A phenylalanine near the end of a short strand marks this site on the gamma-butyrobetaine hydroxylase-like N-terminal domain-containing protein of an Acidobacteriota bacterium. The binder is an antibody Fv, its heavy chain (HC) and light chain (LC) each numbered sequentially. All structures and binding outcomes here are computed, not measured.

Target: MKPARIEIFPSGELGIVWEDGHESFYPGKDLRCQCRCALCVDEATGRKILDDARVPGDVRPARADPVGNYGINIAFSDGHSTGIYANRWLREHCPCGGPH

Starting design: VH: EVQLVESGGGLVQPGGSLRLSCAASGFTIDRDLIHWVRQAPGKGLEWVASIFLRTGFTSYADSVKGRFTISADTSKNTAYLQMNSLRAEDTAVYYCARDLTVTTGDGVTVYGVGLDYWGQGTLVTVSS VL: DIQMTQSPSSLSASVGDRVTITCRASQSISDFLAWYQQKPGKAPKLLIYSASTLQSGVPSRFSGSRSGTDFTLTISSLQPEDFATYYCQQVYRLPWTFGQGTKVEIK

Structure prediction before any mutation:
Amino acid sequence: MKPARIEIFPSGELGIVWEDGHESFYPGKDLRCQCRCALCVDEATGRKILDDARVPGDVRPARADPVGNYGINIAFSDGHSTGIYANRWLREHCPCGGPH
Amino acid sequence: EVQLVESGGGLVQPGGSLRLSCAASGFTIDRDLIHWVRQAPGKGLEWVASIFLRTGFTSYADSVKGRFTISADTSKNTAYLQMNSLRAEDTAVYYCARDLTVTTGDGVTVYGVGLDYWGQGTLVTVSS
Amino acid sequence: DIQMTQSPSSLSASVGDRVTITCRASQSISDFLAWYQQKPGKAPKLLIYSASTLQSGVPSRFSGSRSGTDFTLTISSLQPEDFATYYCQQVYRLPWTFGQGTKVEIK
């Protein structure tokens, strides 16, 4: 499933309206703490490098850029911009608790 | 044409209540972030409250928290500011304003980037 | 709360002058800053959003820039209609806060 629209809200969420019309709202800190780029996760071991306690509580998406047809690069207000979030991962981790 | 028209201002005694209205035309308030901003006579601008109906978001300045309530009625395309327990320091012109929504060429929409349309303001005077 | 400090609080300048107004945030706010113009008895008018993006219909003599937490509004050649008070506003973190204003008077 692909995003039809990506939204950046003043309250700190990233929003996605999916092609099927479903809407997902992701708190910025939750997304930031789940970044899987090489600065946040050791790619060889899968061990988390990022310390969630060092992420500011008010961190928010500042920019989002679609990457190919498979993901979204999200730049955060703490200066971190190297994370690419797969569309499938985002859909599967929708906070709504409903069918995906 | 986008327009916002405030009403409901007036003279009120300390401890009293007023309800301000912000009638919108040229857009629907259910899709946009709406604000109340006030300006005391001869003073600067102060953000008071915001509402974004799409997400159910509301927020208030600390100076008005617990006394003021922002709401909206989509059938009337109107936002409201219920002001209770009014104080002399609440004396101001109250503006309602719409927040600008920016959509990039990549289909990314950013809300909350600046107040692009303002009403004319309505004066609230809290005085004995 | 994020404090926005404008300078100067007032200035006088001649038509044709280059005018700069600065706004400093008490912490990083990225590009989440807007500039407004307010004439006496009128509502504010949005000039610039996202620190440097000119609002539609605003004359090109207005520009905005950022260096870290310092933001600058520049009027490249002051016109008589630019007599007004100017405000910055951060829109990064609640509560959204304005600078105290800069009054521009034309000599």
């Amino acid at each position: 499933m692909k995003p039809a629209r990506i939204e950046i809200f003043p309250s700190g969420e990233l929003g996605i309206v999916w092609e099927d019309g479903h809407e997902s709202f992701y708190p910025g800190k939750d997304l930031r703490c789940q970044c899987r780029c090489a600065l946040c996760v050791d790619e060889a071991t899968g061990r988390k490098i990022l310390d969630d306690a060092r992420v500011p509580g008010d961190v928010r998406p500042a920019r989002a850029d679609p990457v190919g047809n498979y993901g979204i690069n999200i730049a955060f207000s703490d200066g971190h911009s190297t994370g690419i979030y797969a569309n499938r991962w985002l859909r599967e981790h929708c906070p709504c608790g409903g069918p995906h | 044409e986008v327009q916002l028209v405030e009403s409901g201002g007036g003279l009120v005694q300390p401890g009293g209540s007023l309800r301000l209205s912000c009638a919108a035309s040229g857009f629907t308030i259910d899709r946009d972030l709406i604000h109340w901003v006030r300006q005391a006579p001869g003073k600067g601008l102060e953000w008071v409250a915001s509402i974004f109906l799409r997400t159910g978001f509301t927020s208030y300045a600390d100076s008005v928290k617990g006394r003021f309530t922002i709401s909206a009625d989509t059938s009337k395309n109107t936002a409201y500011l219920q002001m209770n327990s009014l104080r002399a320091e609440d004396t101001a012109v109250y503006y309602c304003a719409r927040d600008l929504t920016v959509t990039t060429g990549d289909g990314v929409t950013v809300y909350g980037v600046g107040l692009d349309y303002w009403g004319q303001g309505t004066l609230v005077t809290v005085s004995s | 709360d994020i404090q926005m400090t404008q300078s100067p609080s007032s200035l006088s300048a001649s038509v044709g002058d280059r005018v700069t107004i600065t706004c400093r945030a008490s912490q990083s706010i990225s590009d989440f800053l807007a500039w407004y113009q307010q004439k006496p008895g009128k509502a504010p008018k949005l000039l610039i959003y996202s620190a440097s993006t000119l609002q539609s219909g605003v004359p090109s003599r207005f520009s905005g820039s950022r260096s870290g937490t310092d933001f600058t509004l520049t009027i490249s050649s002051l016109q008589p209609e630019d007599f007004a008070t100017y405000y910055c506003q951060q829109v990064y973190r609640l509560p959204w806060t304005f600078g105290q204003g800069t009054k521009v008077e034309i000599k």

That phenylalanine is target F9. HC CDR-H3 runs along its strand, CDR-H2 meets its side chain, and the LC faces target D58 to A62 and S77. Each trial is compared with the parent, the best design so far.

## Trial 1

Q: Does HC V108I give stronger predicted binding than the parent?

A: No, predicted binding weakens. In CDR-H3, V108 rests against target I6, I8 and A64. Isoleucine keeps I6 and I8 but loses A64, suggesting that even one extra carbon spoils the fit.

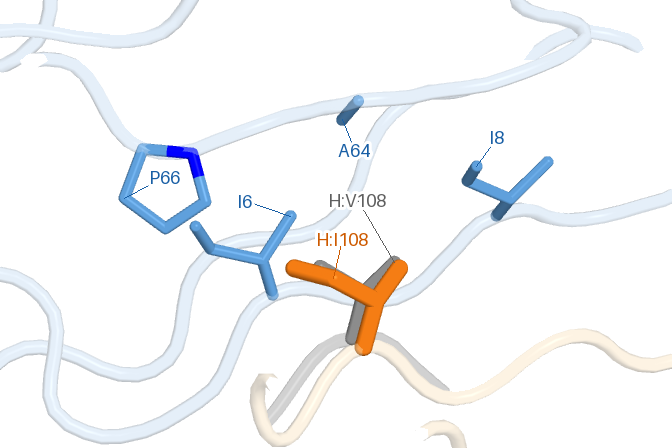
HC V108I beside target I6, I8, A64 and P66, with the old side chain gray, the new one orange and the target blue. Dashes in these pictures mark polar contacts in a single prediction; the text goes by what most predictions agree on, which may be fewer bonds.

## Trial 2

Q: What is the predicted consequence of LC V91D, in brief?

A: A large decline. V91, in CDR-L3, only grazes target R60, and with aspartate no reliable pose emerges. The contacts offer little explanation, though a charge may be costly in a partly enclosed spot.

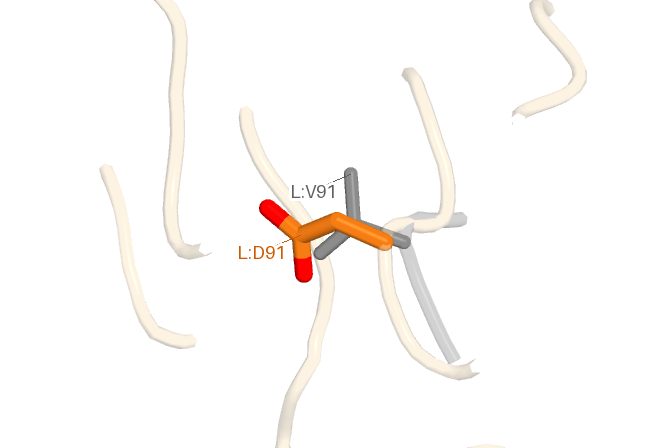
LC V91D, with no target residue near enough to draw.

## Trial 3

Q: With LC V91F/Y92R, would the modelled complex be more or less stable?

A: Less stable. F91 makes a backbone hydrogen bond to target R60. R92 gains a salt bridge to target D58 and a hydrogen bond to S77, but loses tyrosine's backbone bond to R60 and its packing on S77. Neither replacement can be blamed separately.

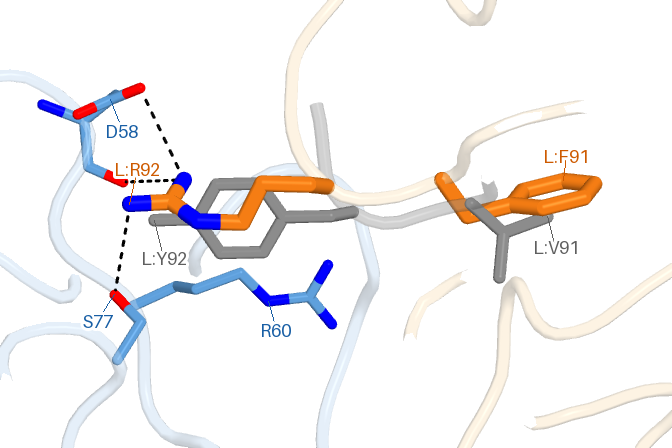
LC V91F/Y92R with target D58, R60 and S77.

## Trial 4

Q: Is HC Y111I expected to strengthen binding?

A: No, it is expected to weaken it. This CDR-H3 tyrosine lies against target E7 and F9 and hydrogen-bonds to E7. Isoleucine keeps F9 and the backbone bond to target I8, and reaches P10, but leaves E7. HC T109 now touches E7, apparently a poor substitute for the ring and hydroxyl.

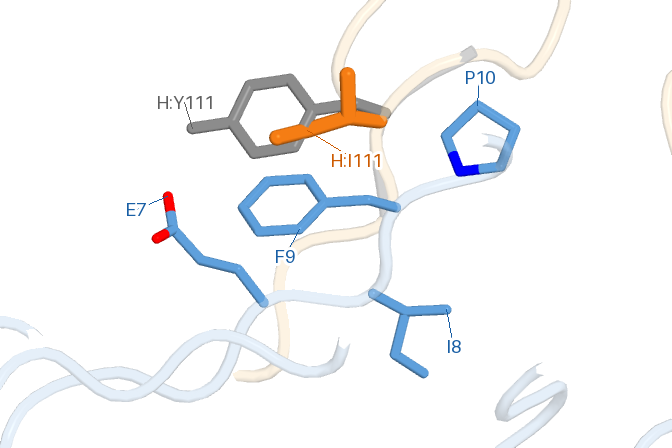
HC Y111I with target E7, I8, F9 and P10.

## Trial 5

Q: How would you sum up the predicted effect of HC V108W?

A: A steep decline. Where valine fits among target I6, I8 and A64, tryptophan leaves the complex without a dependable pose. Together with the isoleucine result, this suggests a tight size limit.

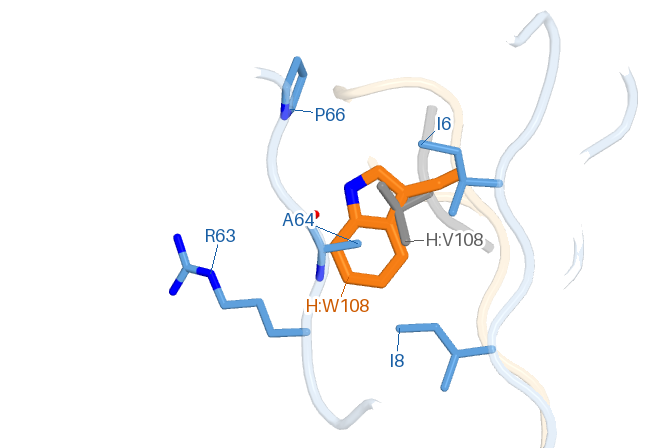
HC V108W with target I6, I8, R63, A64 and P66.

## Trial 6

Q: If HC T109I went in, how would the modelled complex fare?

A: It would be more stable. T109 pairs its backbone with target I6 and I8, like a neighbouring strand in a sheet. Isoleucine, also beta-branched, preserves that pairing and adds packing against target R5, probably along the arginine's hydrocarbon stem. This variant becomes the parent.

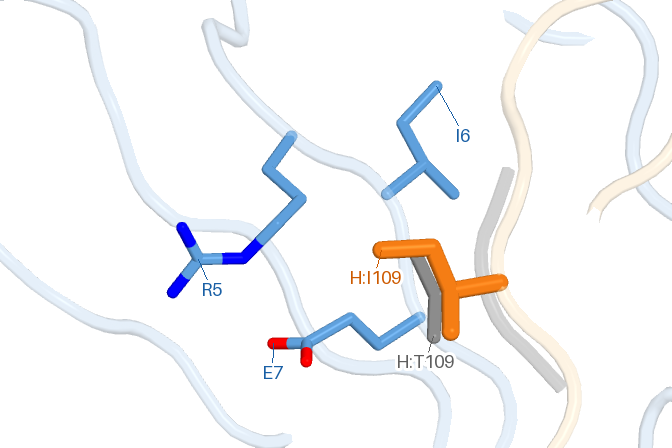
HC T109I with target R5, I6 and E7.

## Trial 7

Q: Does LC F32E bring stronger predicted binding?

A: No, far weaker. The CDR-L1 ring lies against target R60 and A62, and glutamate yields no trustworthy pose. An acid might seem to suit R60, but this patch appears to need a broad nonpolar surface.

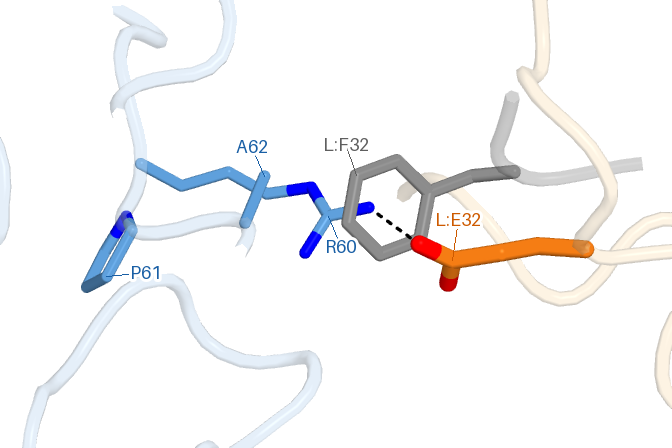
LC F32E with target R60, P61 and A62.

## Trial 8

Q: What is predicted for LC S30K/Y92F?

A: A large decline. S30, in CDR-L1, brushes target S77, while lysine finds no lasting contact. In this parent, Y92 packs against and hydrogen-bonds with target D58, R60 and S77; phenylalanine retains only the S77 packing. The missing hydroxyl is a plausible cause, but lysine may contribute.

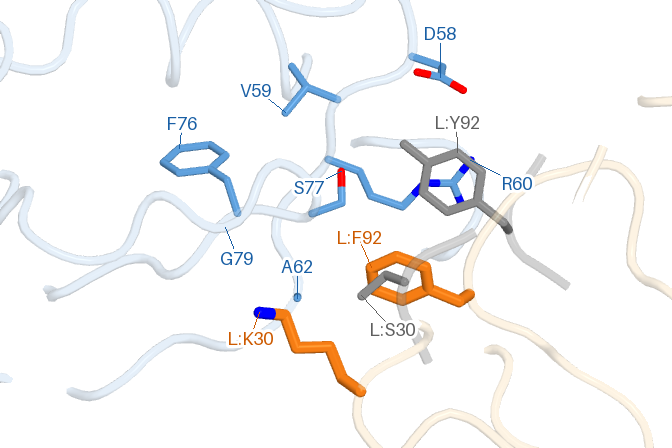
LC S30K/Y92F with target D58, V59, R60, A62, F76, S77 and G79.

## Trial 9

Q: Would LC F32L make the modelled complex more or less stable?

A: Less stable. Leucine fails to hold the ring's contacts with target R60 and A62. It costs less than glutamate, so nonpolar character probably helps, but the ring's reach seems to matter too.

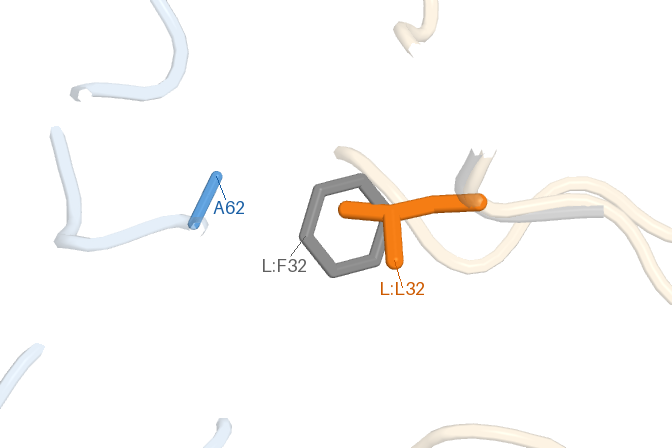
LC F32L near target A62, with the old binder laid onto the new pose.

## Trial 10

Q: Does HC T55R/V110I bind more strongly than the parent in the prediction?

A: Yes, predicted binding strengthens. In CDR-H2, R55 keeps threonine's packing on target F9 and F25 and adds a salt bridge to E13. In CDR-H3, I110 touches target I8 as valine did, while HC L33 loses target P10. Either replacement could be responsible, and both enter the parent.

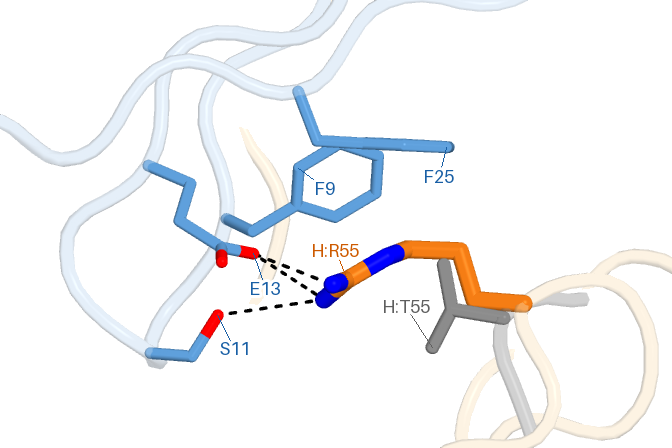
HC T55R with target F9, S11, E13 and F25.

## Trial 11

Q: What verdict describes the predicted effect of HC F57E?

A: Improvement. This CDR-H2 position gives up packing on target S11 and puts a negative charge near target E13, neither of which explains a gain. However, HC L33 and F52 now meet target P10, and HC R54 meets F9, so removing the ring may let the neighbours settle closer. E57 is carried forward.

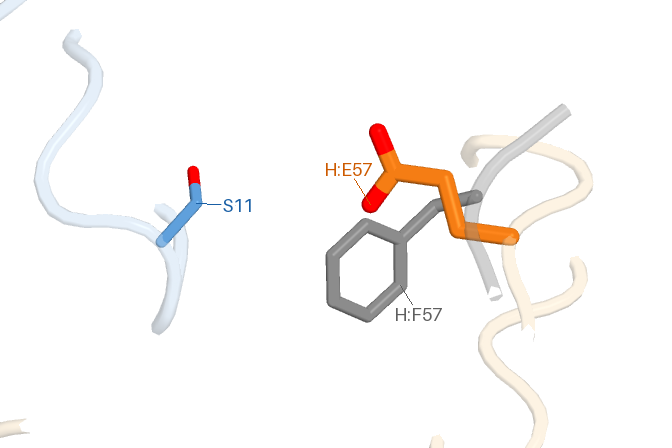
HC F57E with target S11.

## Trial 12

Q: With HC R31K/R55Y, is the modelled complex more or less stable?

A: Less stable. K31, in CDR-H1, no longer sits near the like charge of target R5. Y55 keeps target F9 and F25 and hydrogen-bonds to R5 and E7, but loses the E13 salt bridge. HC R54 also loses target E7 and F9, and HC F52 loses P10. Tyrosine may be crowding its neighbours, though its effect is not isolated.

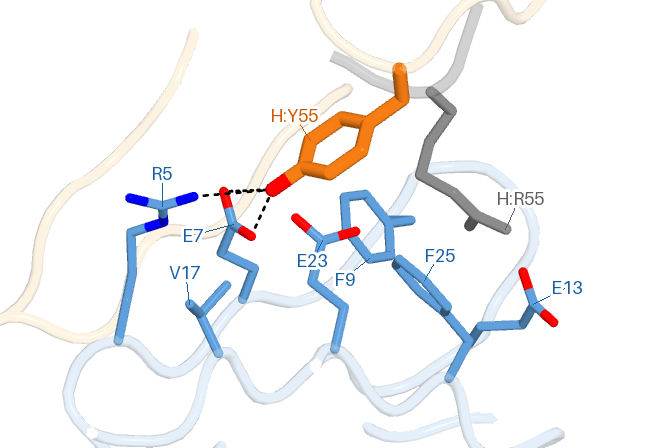
HC R55Y with target R5, E7, F9, E13, V17, E23 and F25.

## Trial 13

Q: Does the reversion HC R55T improve predicted binding?

A: No, it roughly matches the parent, which keeps R55. Threonine still touches target F9 and F25 without the E13 salt bridge. Among other shifts, HC E57 is no longer close to target E13, and HC R31 pairs with target E7. The bridge seems dispensable here, hinting that V110I mattered in the earlier pair, although position 57 has since changed.

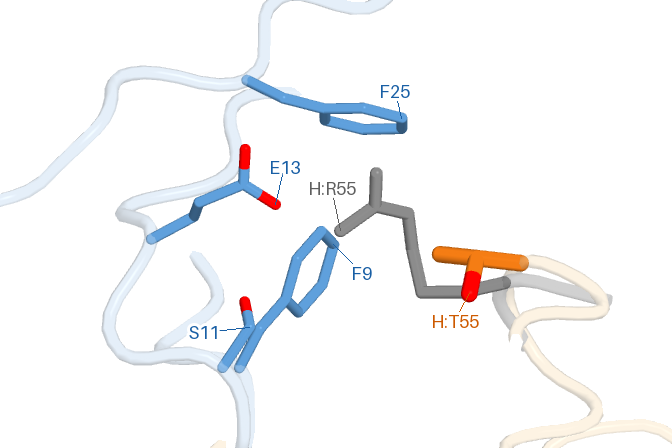
HC R55T with target F9, S11, E13 and F25.

## Trial 14

Q: What predicted change follows HC R54K together with LC Q27V?

A: Essentially none, and neither is kept. K54 retains the salt bridge to target E7 and packing on F9, but loses E23. V27, in CDR-L1, drops glutamine's hydrogen bond to target D58. Both lost contacts may be minor, or offset as HC I109 gains target E7 and HC Y111 gains P10.

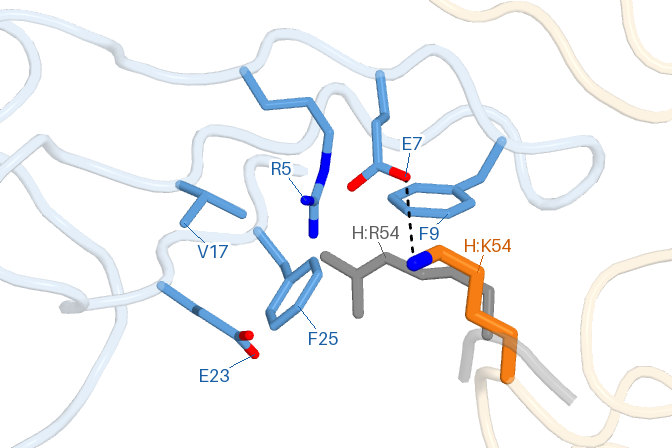
HC R54K with target R5, E7, F9, V17, E23 and F25.

## Trial 15

Q: If HC R55K went in, would the modelled complex gain or lose stability?

A: It would be about equally stable, so the parent stays. Lysine, also long and positive, reproduces arginine's packing on target F9 and F25 and its salt bridge to E13.

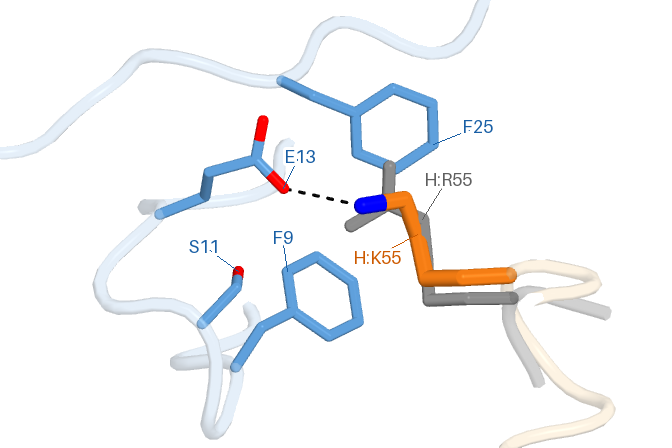
HC R55K with target F9, S11, E13 and F25.

## Trial 16

Q: Does LC S30L/Y92A lead to stronger predicted binding?

A: No, it is much weaker. L30 touches target S77, as serine does in this parent. A92 keeps only the backbone bond to target R60, shedding tyrosine's other contacts with D58, R60 and S77. LC Q27 also loses target D58, and HC R54 loses F9. Tyrosine's removal is the likelier cause, though it is never tested alone.

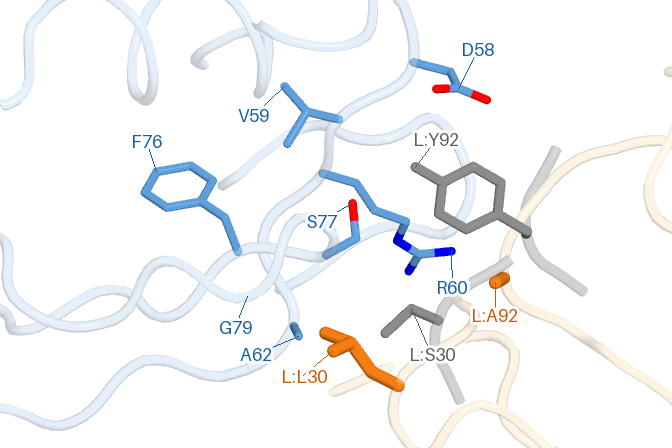
LC S30L/Y92A with target D58, V59, R60, A62, F76, S77 and G79.

## What this target wants

The best design overall comes from trial 11 and carries HC T55R/F57E/T109I/V110I. It is predicted to bind far better than the start, with a confidently modelled interface.

Final design: VH: EVQLVESGGGLVQPGGSLRLSCAASGFTIDRDLIHWVRQAPGKGLEWVASIFLRRGETSYADSVKGRFTISADTSKNTAYLQMNSLRAEDTAVYYCARDLTVTTGDGVIIYGVGLDYWGQGTLVTVSS VL: DIQMTQSPSSLSASVGDRVTITCRASQSISDFLAWYQQKPGKAPKLLIYSASTLQSGVPSRFSGSRSGTDFTLTISSLQPEDFATYYCQQVYRLPWTFGQGTKVEIK

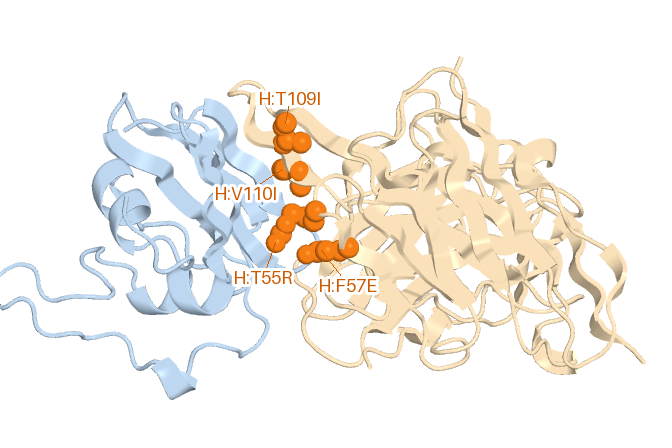
The final complex, target pale blue and binder pale orange, with side chains that differ from the start as orange spheres.

The predictions favor a CDR-H3 whose backbone pairs with target I6 and I8. Along it they favor a small valine at HC 108, isoleucine at HC 109 against target R5, a branched nonpolar residue at HC 110, and tyrosine at HC 111 over target E7 and F9.

CDR-H2 appears more permissive. HC 54 accommodates arginine or lysine near target E7, and HC 55 takes threonine, arginine or lysine against target F9 and F25. At HC 57, glutamate is favored over phenylalanine, perhaps indirectly.

On the LC, the predictions favor F32 against target R60 and A62, and Y92 among target D58, R60 and S77, though the evidence for Y92 comes only from paired replacements. They argue against enlarging HC 108, putting acids at LC 32 or 91, and giving up the aromatic residues at HC 111, LC 32 and LC 92.